User: What surface does this nanobody cover on its target, a DUF1987 domain-containing protein from Bacteroidota?

Target: MSRFHLASTDKTPEVLFDTEKGMLRIEGCSIHENAEGFFRPLIEQAEAYAKQPARITTVWIGLSYFNSSSSKYLLDLLKVMDEIHLSGAGQVEMEWHHASDDLDMEEAGADYRSLLEMPVRLVGDAKA

Starting nanobody: EVQLVESGGGLVQAGGSLGLSCSASGLKYPSILMGWYRQAPGKQREFVARITMQLLTEYADTVKGRFTISRDNAKNTVYLQMNSLKPEDTAVYYCSSEYPIDDDYWGQGTLVTVSS

The two are predicted to dock like this:
Amino acid sequence: MSRFHLASTDKTPEVLFDTEKGMLRIEGCSIHENAEGFFRPLIEQAEAYAKQPARITTVWIGLSYFNSSSSKYLLDLLKVMDEIHLSGAGQVEMEWHHASDDLDMEEAGADYRSLLEMPVRLVGDAKA
Amino acid sequence: EVQLVESGGGLVQAGGSLGLSCSASGLKYPSILMGWYRQAPGKQREFVARITMQLLTEYADTVKGRFTISRDNAKNTVYLQMNSLKPEDTAVYYCSSEYPIDDDYWGQGTLVTVSS
């Protein structure tokens, strides 16, 4: 109820959405051909959350890769979170984490940052 | 293994100040949220303060204006500066960390005693 979790698959990322703490985490890879089917329920949950959001919401994105169909629905999801910030209903921040040597994913994060009003921090993570 | 170690607890007179710190080790990823909770004898653990990676803060009403949480992401360390301490602040203080791919982590706790 306050915590929604999807385990990752070969083609879809892990998702954790904790509405009590105000945390949305997406980690892994998003390459499933039916991106709408994966993202639509998340977008609907985010829309419901936006009606009474936590005071501070943290969005963590750690994708190693995502296909073009995923990119649209990811933007739709992030725009829901951005509206929480824009409306003043709560403060929202986003962390975009990528492998430090993955310049394509860094650029993708920068592209999303340019489309959003909420603060976005791009972070290159060292590999273990 | 991820480990959180609190320090800085002790005995202090009412009206005094005390600084707590908590160092995290064994992290593969940065903590999303770090925070402080406390538990007084015979009571449930209660929220005190939390801080995000981009340094947004939230405080329990009972400590707002007296306590300041901060973090140093480079050192994986969270701090709690406690001013204007009251006897009711007496508790074991626990730090916490939300890790992006694992369960929450908790430290062992550090005792703060505020005498009248």
């Amino acid at each position: 109820m306050s915590r929604f979790h999807l385990a990752s698959t070969d083609k879809t990322p892990e998702v954790l959405f904790d509405t009590e703490k105000g945390m949305l985490r997406i980690e892994g890879c998003s390459i499933h051909e039916n991106a709408e089917g994966f993202f639509r329920p998340l977008i609907e949950q985010a829309e419901a959350y936006a009606k009474q959001p936590a005071r501070i919401t943290t969005v963590w994105i750690g994708l190693s890769y995502f296909n073009s169909s995923s990119s649209k629905y990811l933007l739709d999801l992030l725009k829901v979170m951005d509206e929480i910030h824009l409306s003043g209903a709560g403060q929202v921040e986003m962390e975009w984490h990528h492998a430090s040597d993955d310049l394509d994913m860094e650029e993708a994060g920068a592209d999303y940052r340019s489309l959003l009003e909420m603060p976005v921090r791009l972070v290159g993570d060292a590999k273990a | 293994e991820v480990q959180l170690v609190e320090s800085g607890g002790g005995l202090v007179q009412a009206g005094g100040s005390l600084g707590l710190s908590c160092s995290a080790s064994g992290l593969k990823y940065p903590s999303i949220l770090m925070g402080w909770y406390r538990q007084a004898p015979g009571k449930q653990r209660e929220f005190v303060a939390r801080i995000t990676m981009q340094l947004l803060t939230e405080y329990a009403d009972t400590v707002k204006g007296r306590f300041t949480i901060s973090r140093d992401n480079a050192k994986n360390t969270v701090y709690l500066q406690m001013n204007s301490l009251k006897p009711e602040d007496t508790a074991v203080y626990y730090c916490s960390s939300e890790y992006p791919i694992d369960d929450d982590y908790w430290g062992q706790g550090t005792l703060v005693t505020v005498s009248s």

Reply: It covers a stretch of β-strands and neighbouring loops. Target M23, I56, T58 and W60 offer nonpolar surface, alongside basic K21, R25 and R55 and acidic E93 and E95. The structures are computed, so every effect on binding is a prediction rather than a measurement. Numbering runs sequentially along each chain, without an antibody scheme, and residues belong to the binder unless marked as the target's.

User: What does the first trial, L33Y/Q54F, do?

Reply: It is predicted to impair binding severely. In CDR2, Q54 starts out hydrogen-bonded to target E93, E95 and the M94 backbone, while L33 in CDR1 only grazes target K21 and T58. The variant has no reliable placement, so its contacts are unknown, but phenylalanine lacks glutamine's hydrogen-bonding amide.

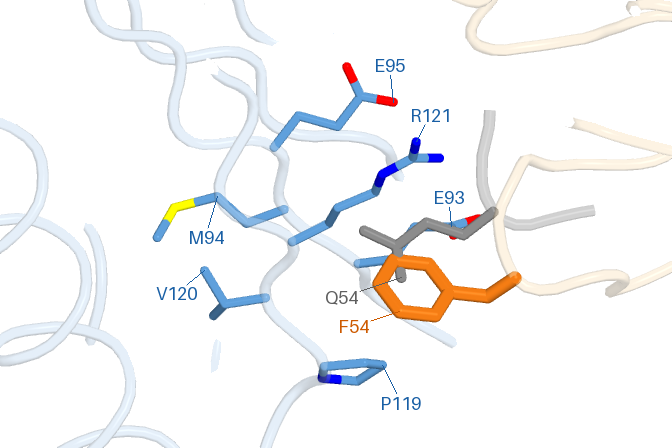
Q54F is shown with target E93, M94, E95 and R121, with the old side chain gray, the new one orange and target residues blue. These views use one predicted model apiece and draw its polar contacts as dashes; the text follows the consensus of the predictions, so the two can differ.

User: And Q54F/L56N?

Reply: This also falls far below the starting design by the score, with no dependable bound arrangement. Besides removing the amide at 54, it replaces a CDR2 leucine that rests against target I56 and Q91.

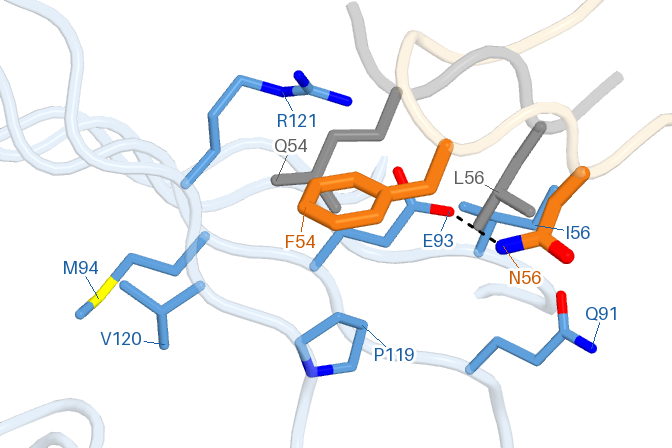
Q54F/L56N is shown with target I56, Q91, E93 and R121.

User: How does L33R/Q54Y fare?

Reply: It underperforms badly in silico, and the model cannot settle on a complex. Tyrosine has a hydroxyl, but its bulky ring probably cannot reproduce glutamine's bonds. The effect of a positive charge at 33 cannot be separated out.

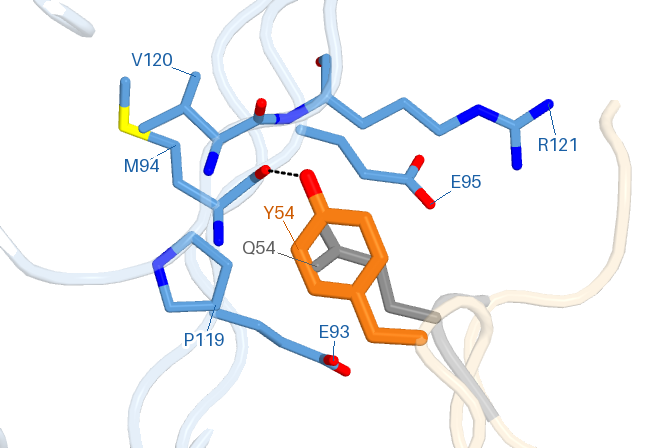
Q54Y is shown beside target E93, M94, E95 and R121.

User: What about I32V/Q54Y/I101L?

Reply: It is expected to reduce affinity sharply. Valine shortens I32, which lies against target M23, T58 and W60, while I101 in CDR3 only brushes target R25 and E27. No trustworthy structure emerges, and the recurring ring at 54 is the main suspect.

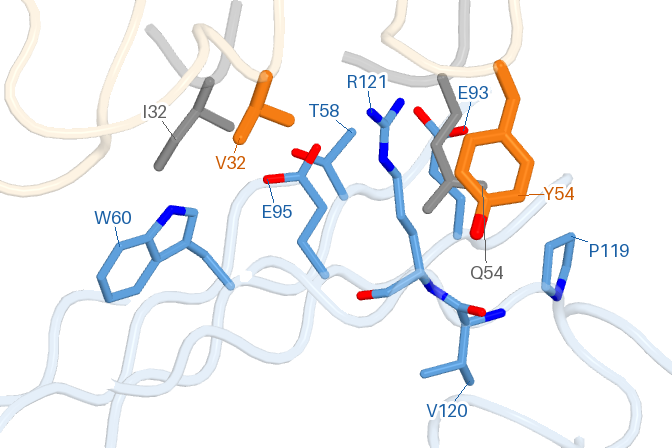
Q54Y/I32V is shown with target T58, W60, E93 and E95.

User: What happens with L56N/E58D?

Reply: The pair is predicted to be harmless, about level with the start, and is not kept. N56 stays against target I56 and trades contact with target Q91 for a hydrogen bond to target E93. Also in CDR2, D58 adds a salt bridge to target R55, which E58 only leans on. These new bonds bring no clear net gain.

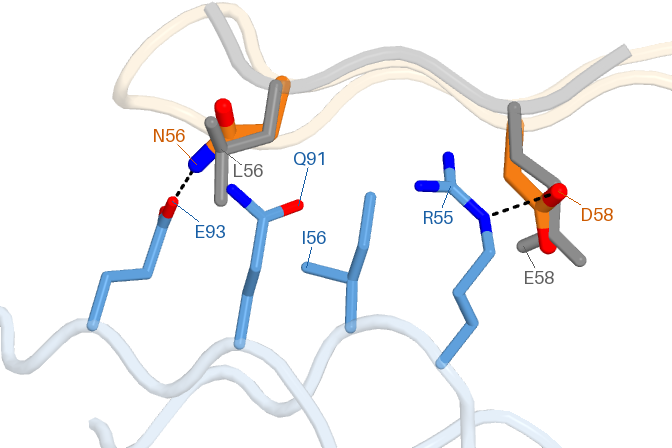
L56N/E58D is shown with target R55, I56, Q91 and E93.

User: And I32L/E58D/E98D?

Reply: It is expected to enhance affinity greatly and becomes the best design so far. L32 keeps isoleucine's partners and adds target E95. D58 forms the salt bridge with target R55 and touches target I56. In CDR3, D98 leaves target K21 to pair with target R25 and lie against target M23. L33, R50 and T52 gain packing, though P100 loses its backbone hydrogen bond to target R25. Shorter acids may let the surfaces fit closer, but no single swap can take the credit.

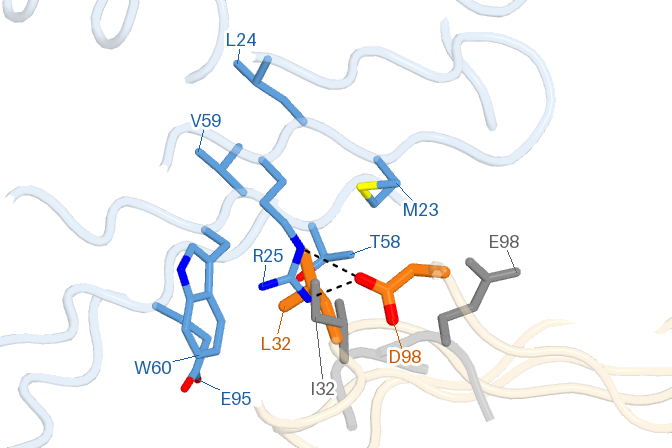
I32L/E98D is shown with target M23, R25, T58, W60 and E95.

User: Building on that, what does K28T/L56N/I101F do?

Reply: It is predicted to be harmful. T28 loses a marginal CDR1 contact with target E14, and N56 again exchanges target Q91 for target E93. F101 spreads over target E14, V15, L16, R25 and E27, where isoleucine has no stable contact. Meanwhile R50 and D58 come away from target I56, so packing gained in CDR3 may cost fit in CDR2.

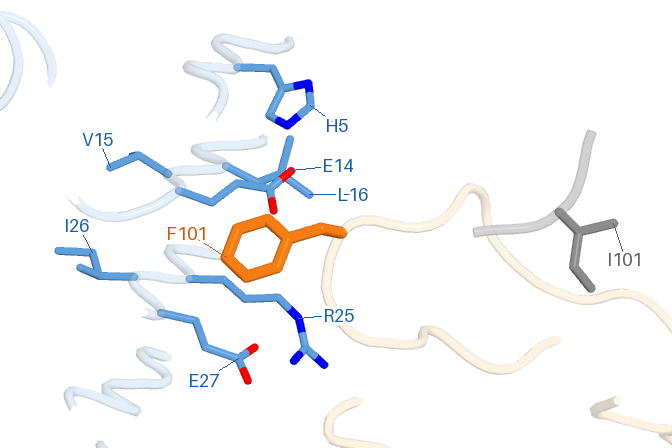
I101F is shown near target E14, L16, R25 and E27, with the old binder laid onto the new pose.

User: How about L32I/P100G?

Reply: This outperforms the best design so far in silico, and both swaps carry forward. The restored I32 touches target M23, R25 and W60, giving up target T58 and E95. Where proline only skims target R3, G100 makes a backbone hydrogen bond to target R25, perhaps because glycine frees the loop. D61 in the framework gains a salt bridge to target R55, and D98 gains one to target R3, though it also nears the like-charged target D18.

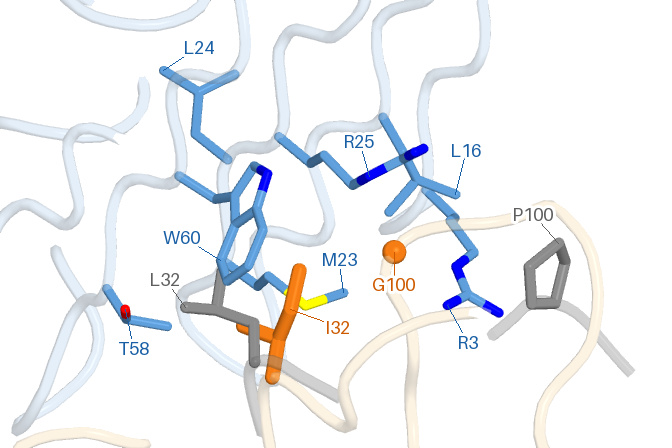
L32I/P100G is shown with target R3, M23, R25 and W60.

User: What is the outlook for P30F/Q54Y?

Reply: It is far inferior by the score. P30 in CDR1 has only a glancing contact with target W60, whereas Q54 still holds its hydrogen bonds. Without a credible pose, the new rings' contacts are unknown.

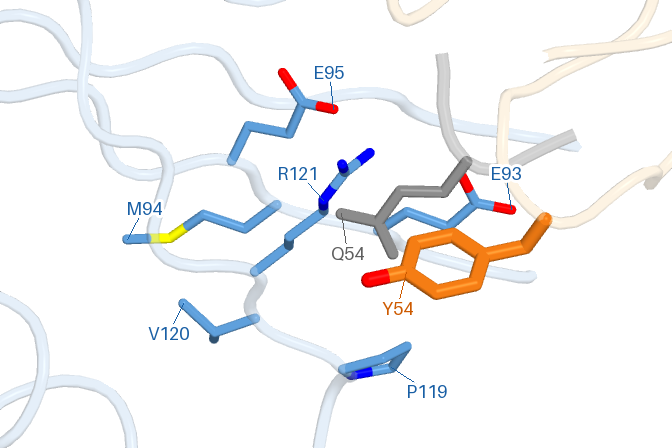
Q54Y is shown among target E93, M94, E95 and P119.

User: And Q54F/I101F?

Reply: This is predicted to be very harmful, and the binder's position is unresolved. Beforehand, I101 bonds to target R3 through its backbone, which phenylalanine could in principle also do. The lost amide at 54 seems the likelier cause.

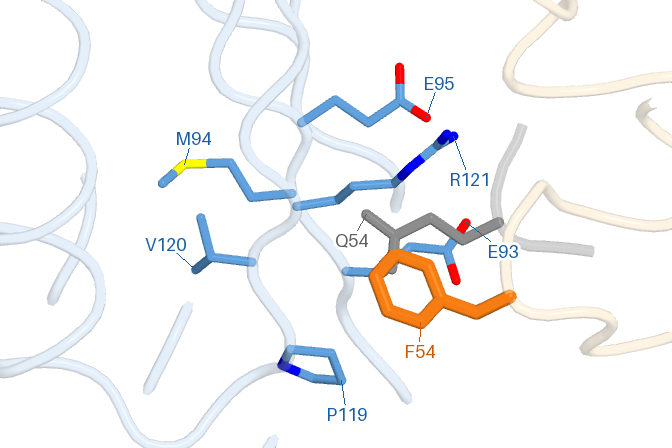
Q54F is shown near target E93, E95, V120 and R121.

User: What does I32T/L33I do in CDR1?

Reply: It is expected to reduce affinity. T32 leaves target M23, R25 and W60 for target T58 and E95, hydrogen-bonding to the latter, while position 33 shifts from target K21 to target T58. Q54 loses its own bond to target E95. A small polar residue may cover the nonpolar patch poorly and compete with Q54, although L33I could contribute.

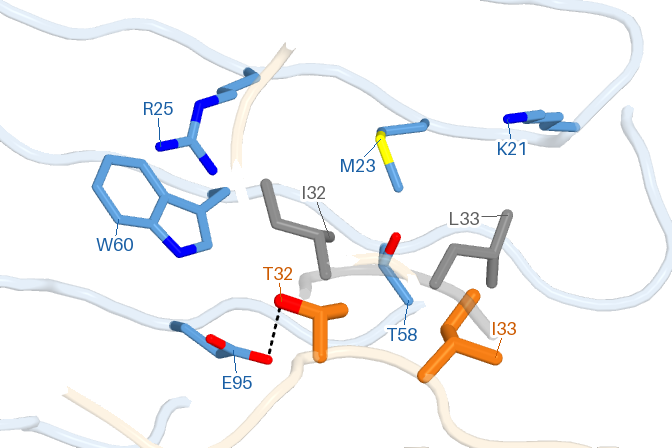
I32T/L33I is shown with target K21, M23, T58, W60 and E95.

User: What about D58E/D98E?

Reply: It underperforms by a wide margin in silico. E58 loses the salt bridge to target R55 and scarcely meets target I56. E98 keeps the pairing that D98 now has with target K21, but loses target R3 and M23. L33, R50 and T52 also shed packing. Since charge is unchanged, side-chain length appears to matter at one or both positions.

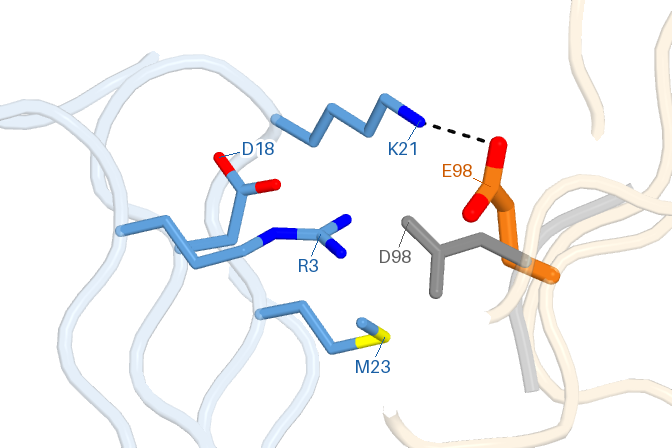
D98E is shown with target R3, D18, K21 and M23.

User: How does R50Y/G100D compare?

Reply: It is predicted to impair binding heavily. In CDR2, Y50 keeps arginine's contact with target I56 but loses target K21. The backbone bond at 100 moves from target R25 to target R3. Hydrogen bonds from Q54 to target E95 and Y59 to target R55 also disappear, suggesting that the disturbance spreads across the interface.

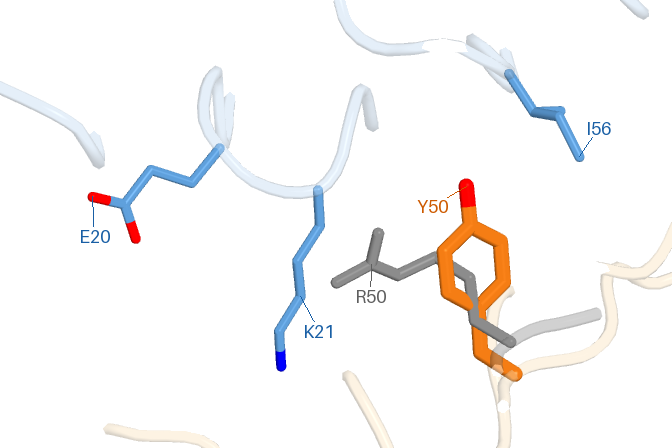
R50Y is shown with target E20, K21 and I56.

User: And Q54F/Y99L?

Reply: It is expected to reduce affinity drastically, with no convincing complex to inspect. Y99 in CDR3 makes only faint contact with target R25, so suspicion again falls on replacing Q54.

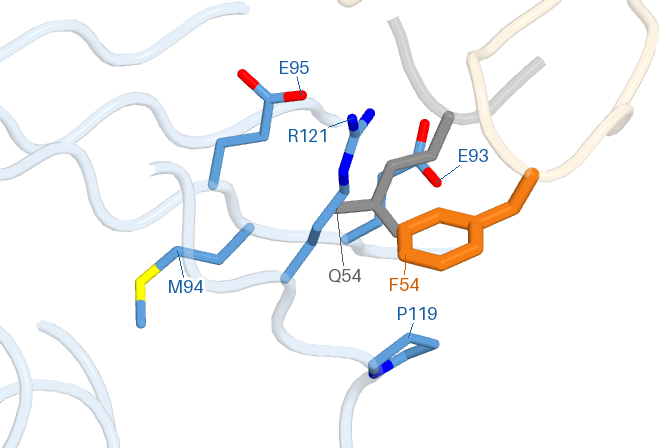
Q54F is shown alongside target E93, M94, E95 and R121.

User: What does Y99E/I101N do?

Reply: It is predicted to improve binding, and both swaps are kept. The contacts do not explain why: position 99 still just brushes target R25, and position 101 retains its backbone bond to target R3. A more polar, more negative loop may suit these basic neighbours.

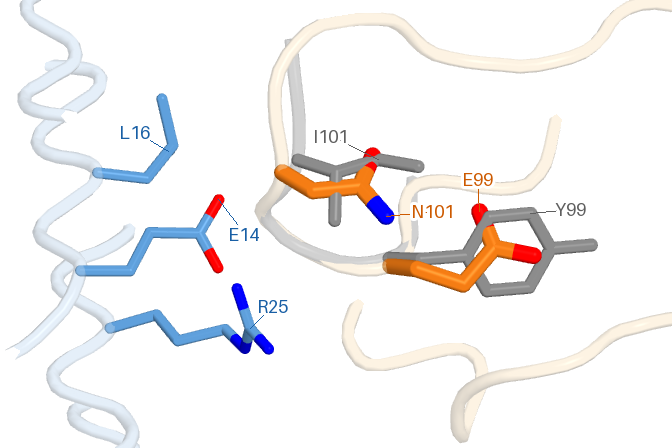
I101N/Y99E is shown with target E14, L16 and R25.

User: Which design comes out best overall?

Reply: The one carrying E58D/E98D/Y99E/P100G/I101N, which is far superior to the start by the score and has a confidently modelled interface.

Final nanobody: EVQLVESGGGLVQAGGSLGLSCSASGLKYPSILMGWYRQAPGKQREFVARITMQLLTDYADTVKGRFTISRDNAKNTVYLQMNSLKPEDTAVYYCSSDEGNDDDYWGQGTLVTVSS

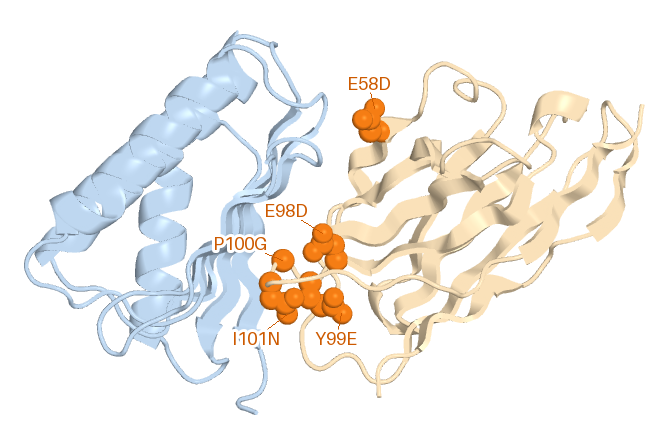
The whole final complex is shown with the target pale blue, the binder pale orange and side chains that differ from the start as orange spheres.

User: So what does this target want from a binder?

Reply: The predictions favor glutamine at 54, bonding to target E95 and the M94 backbone, with T52 bonding to target E93. They favor isoleucine or leucine at 32 over target M23 and W60, with L33, R50 and L56 packing nearby. The basic residues appear best met by short acids: D58 at target R55 and D98 at target R3 and K21, supported by D61 and D104. In CDR3, the preferred combination is glycine at 100 between polar neighbours, with backbone bonds to target R25 and R3.

They disfavor an aromatic ring at 54, which accompanies a large predicted loss every time, though it is never tried alone. Lengthening both acids at 58 and 98 is also strongly disfavored. Threonine at 32, tyrosine at 50, aspartate at 100 and phenylalanine at 101 warrant caution, but the evidence against each comes only from combined swaps.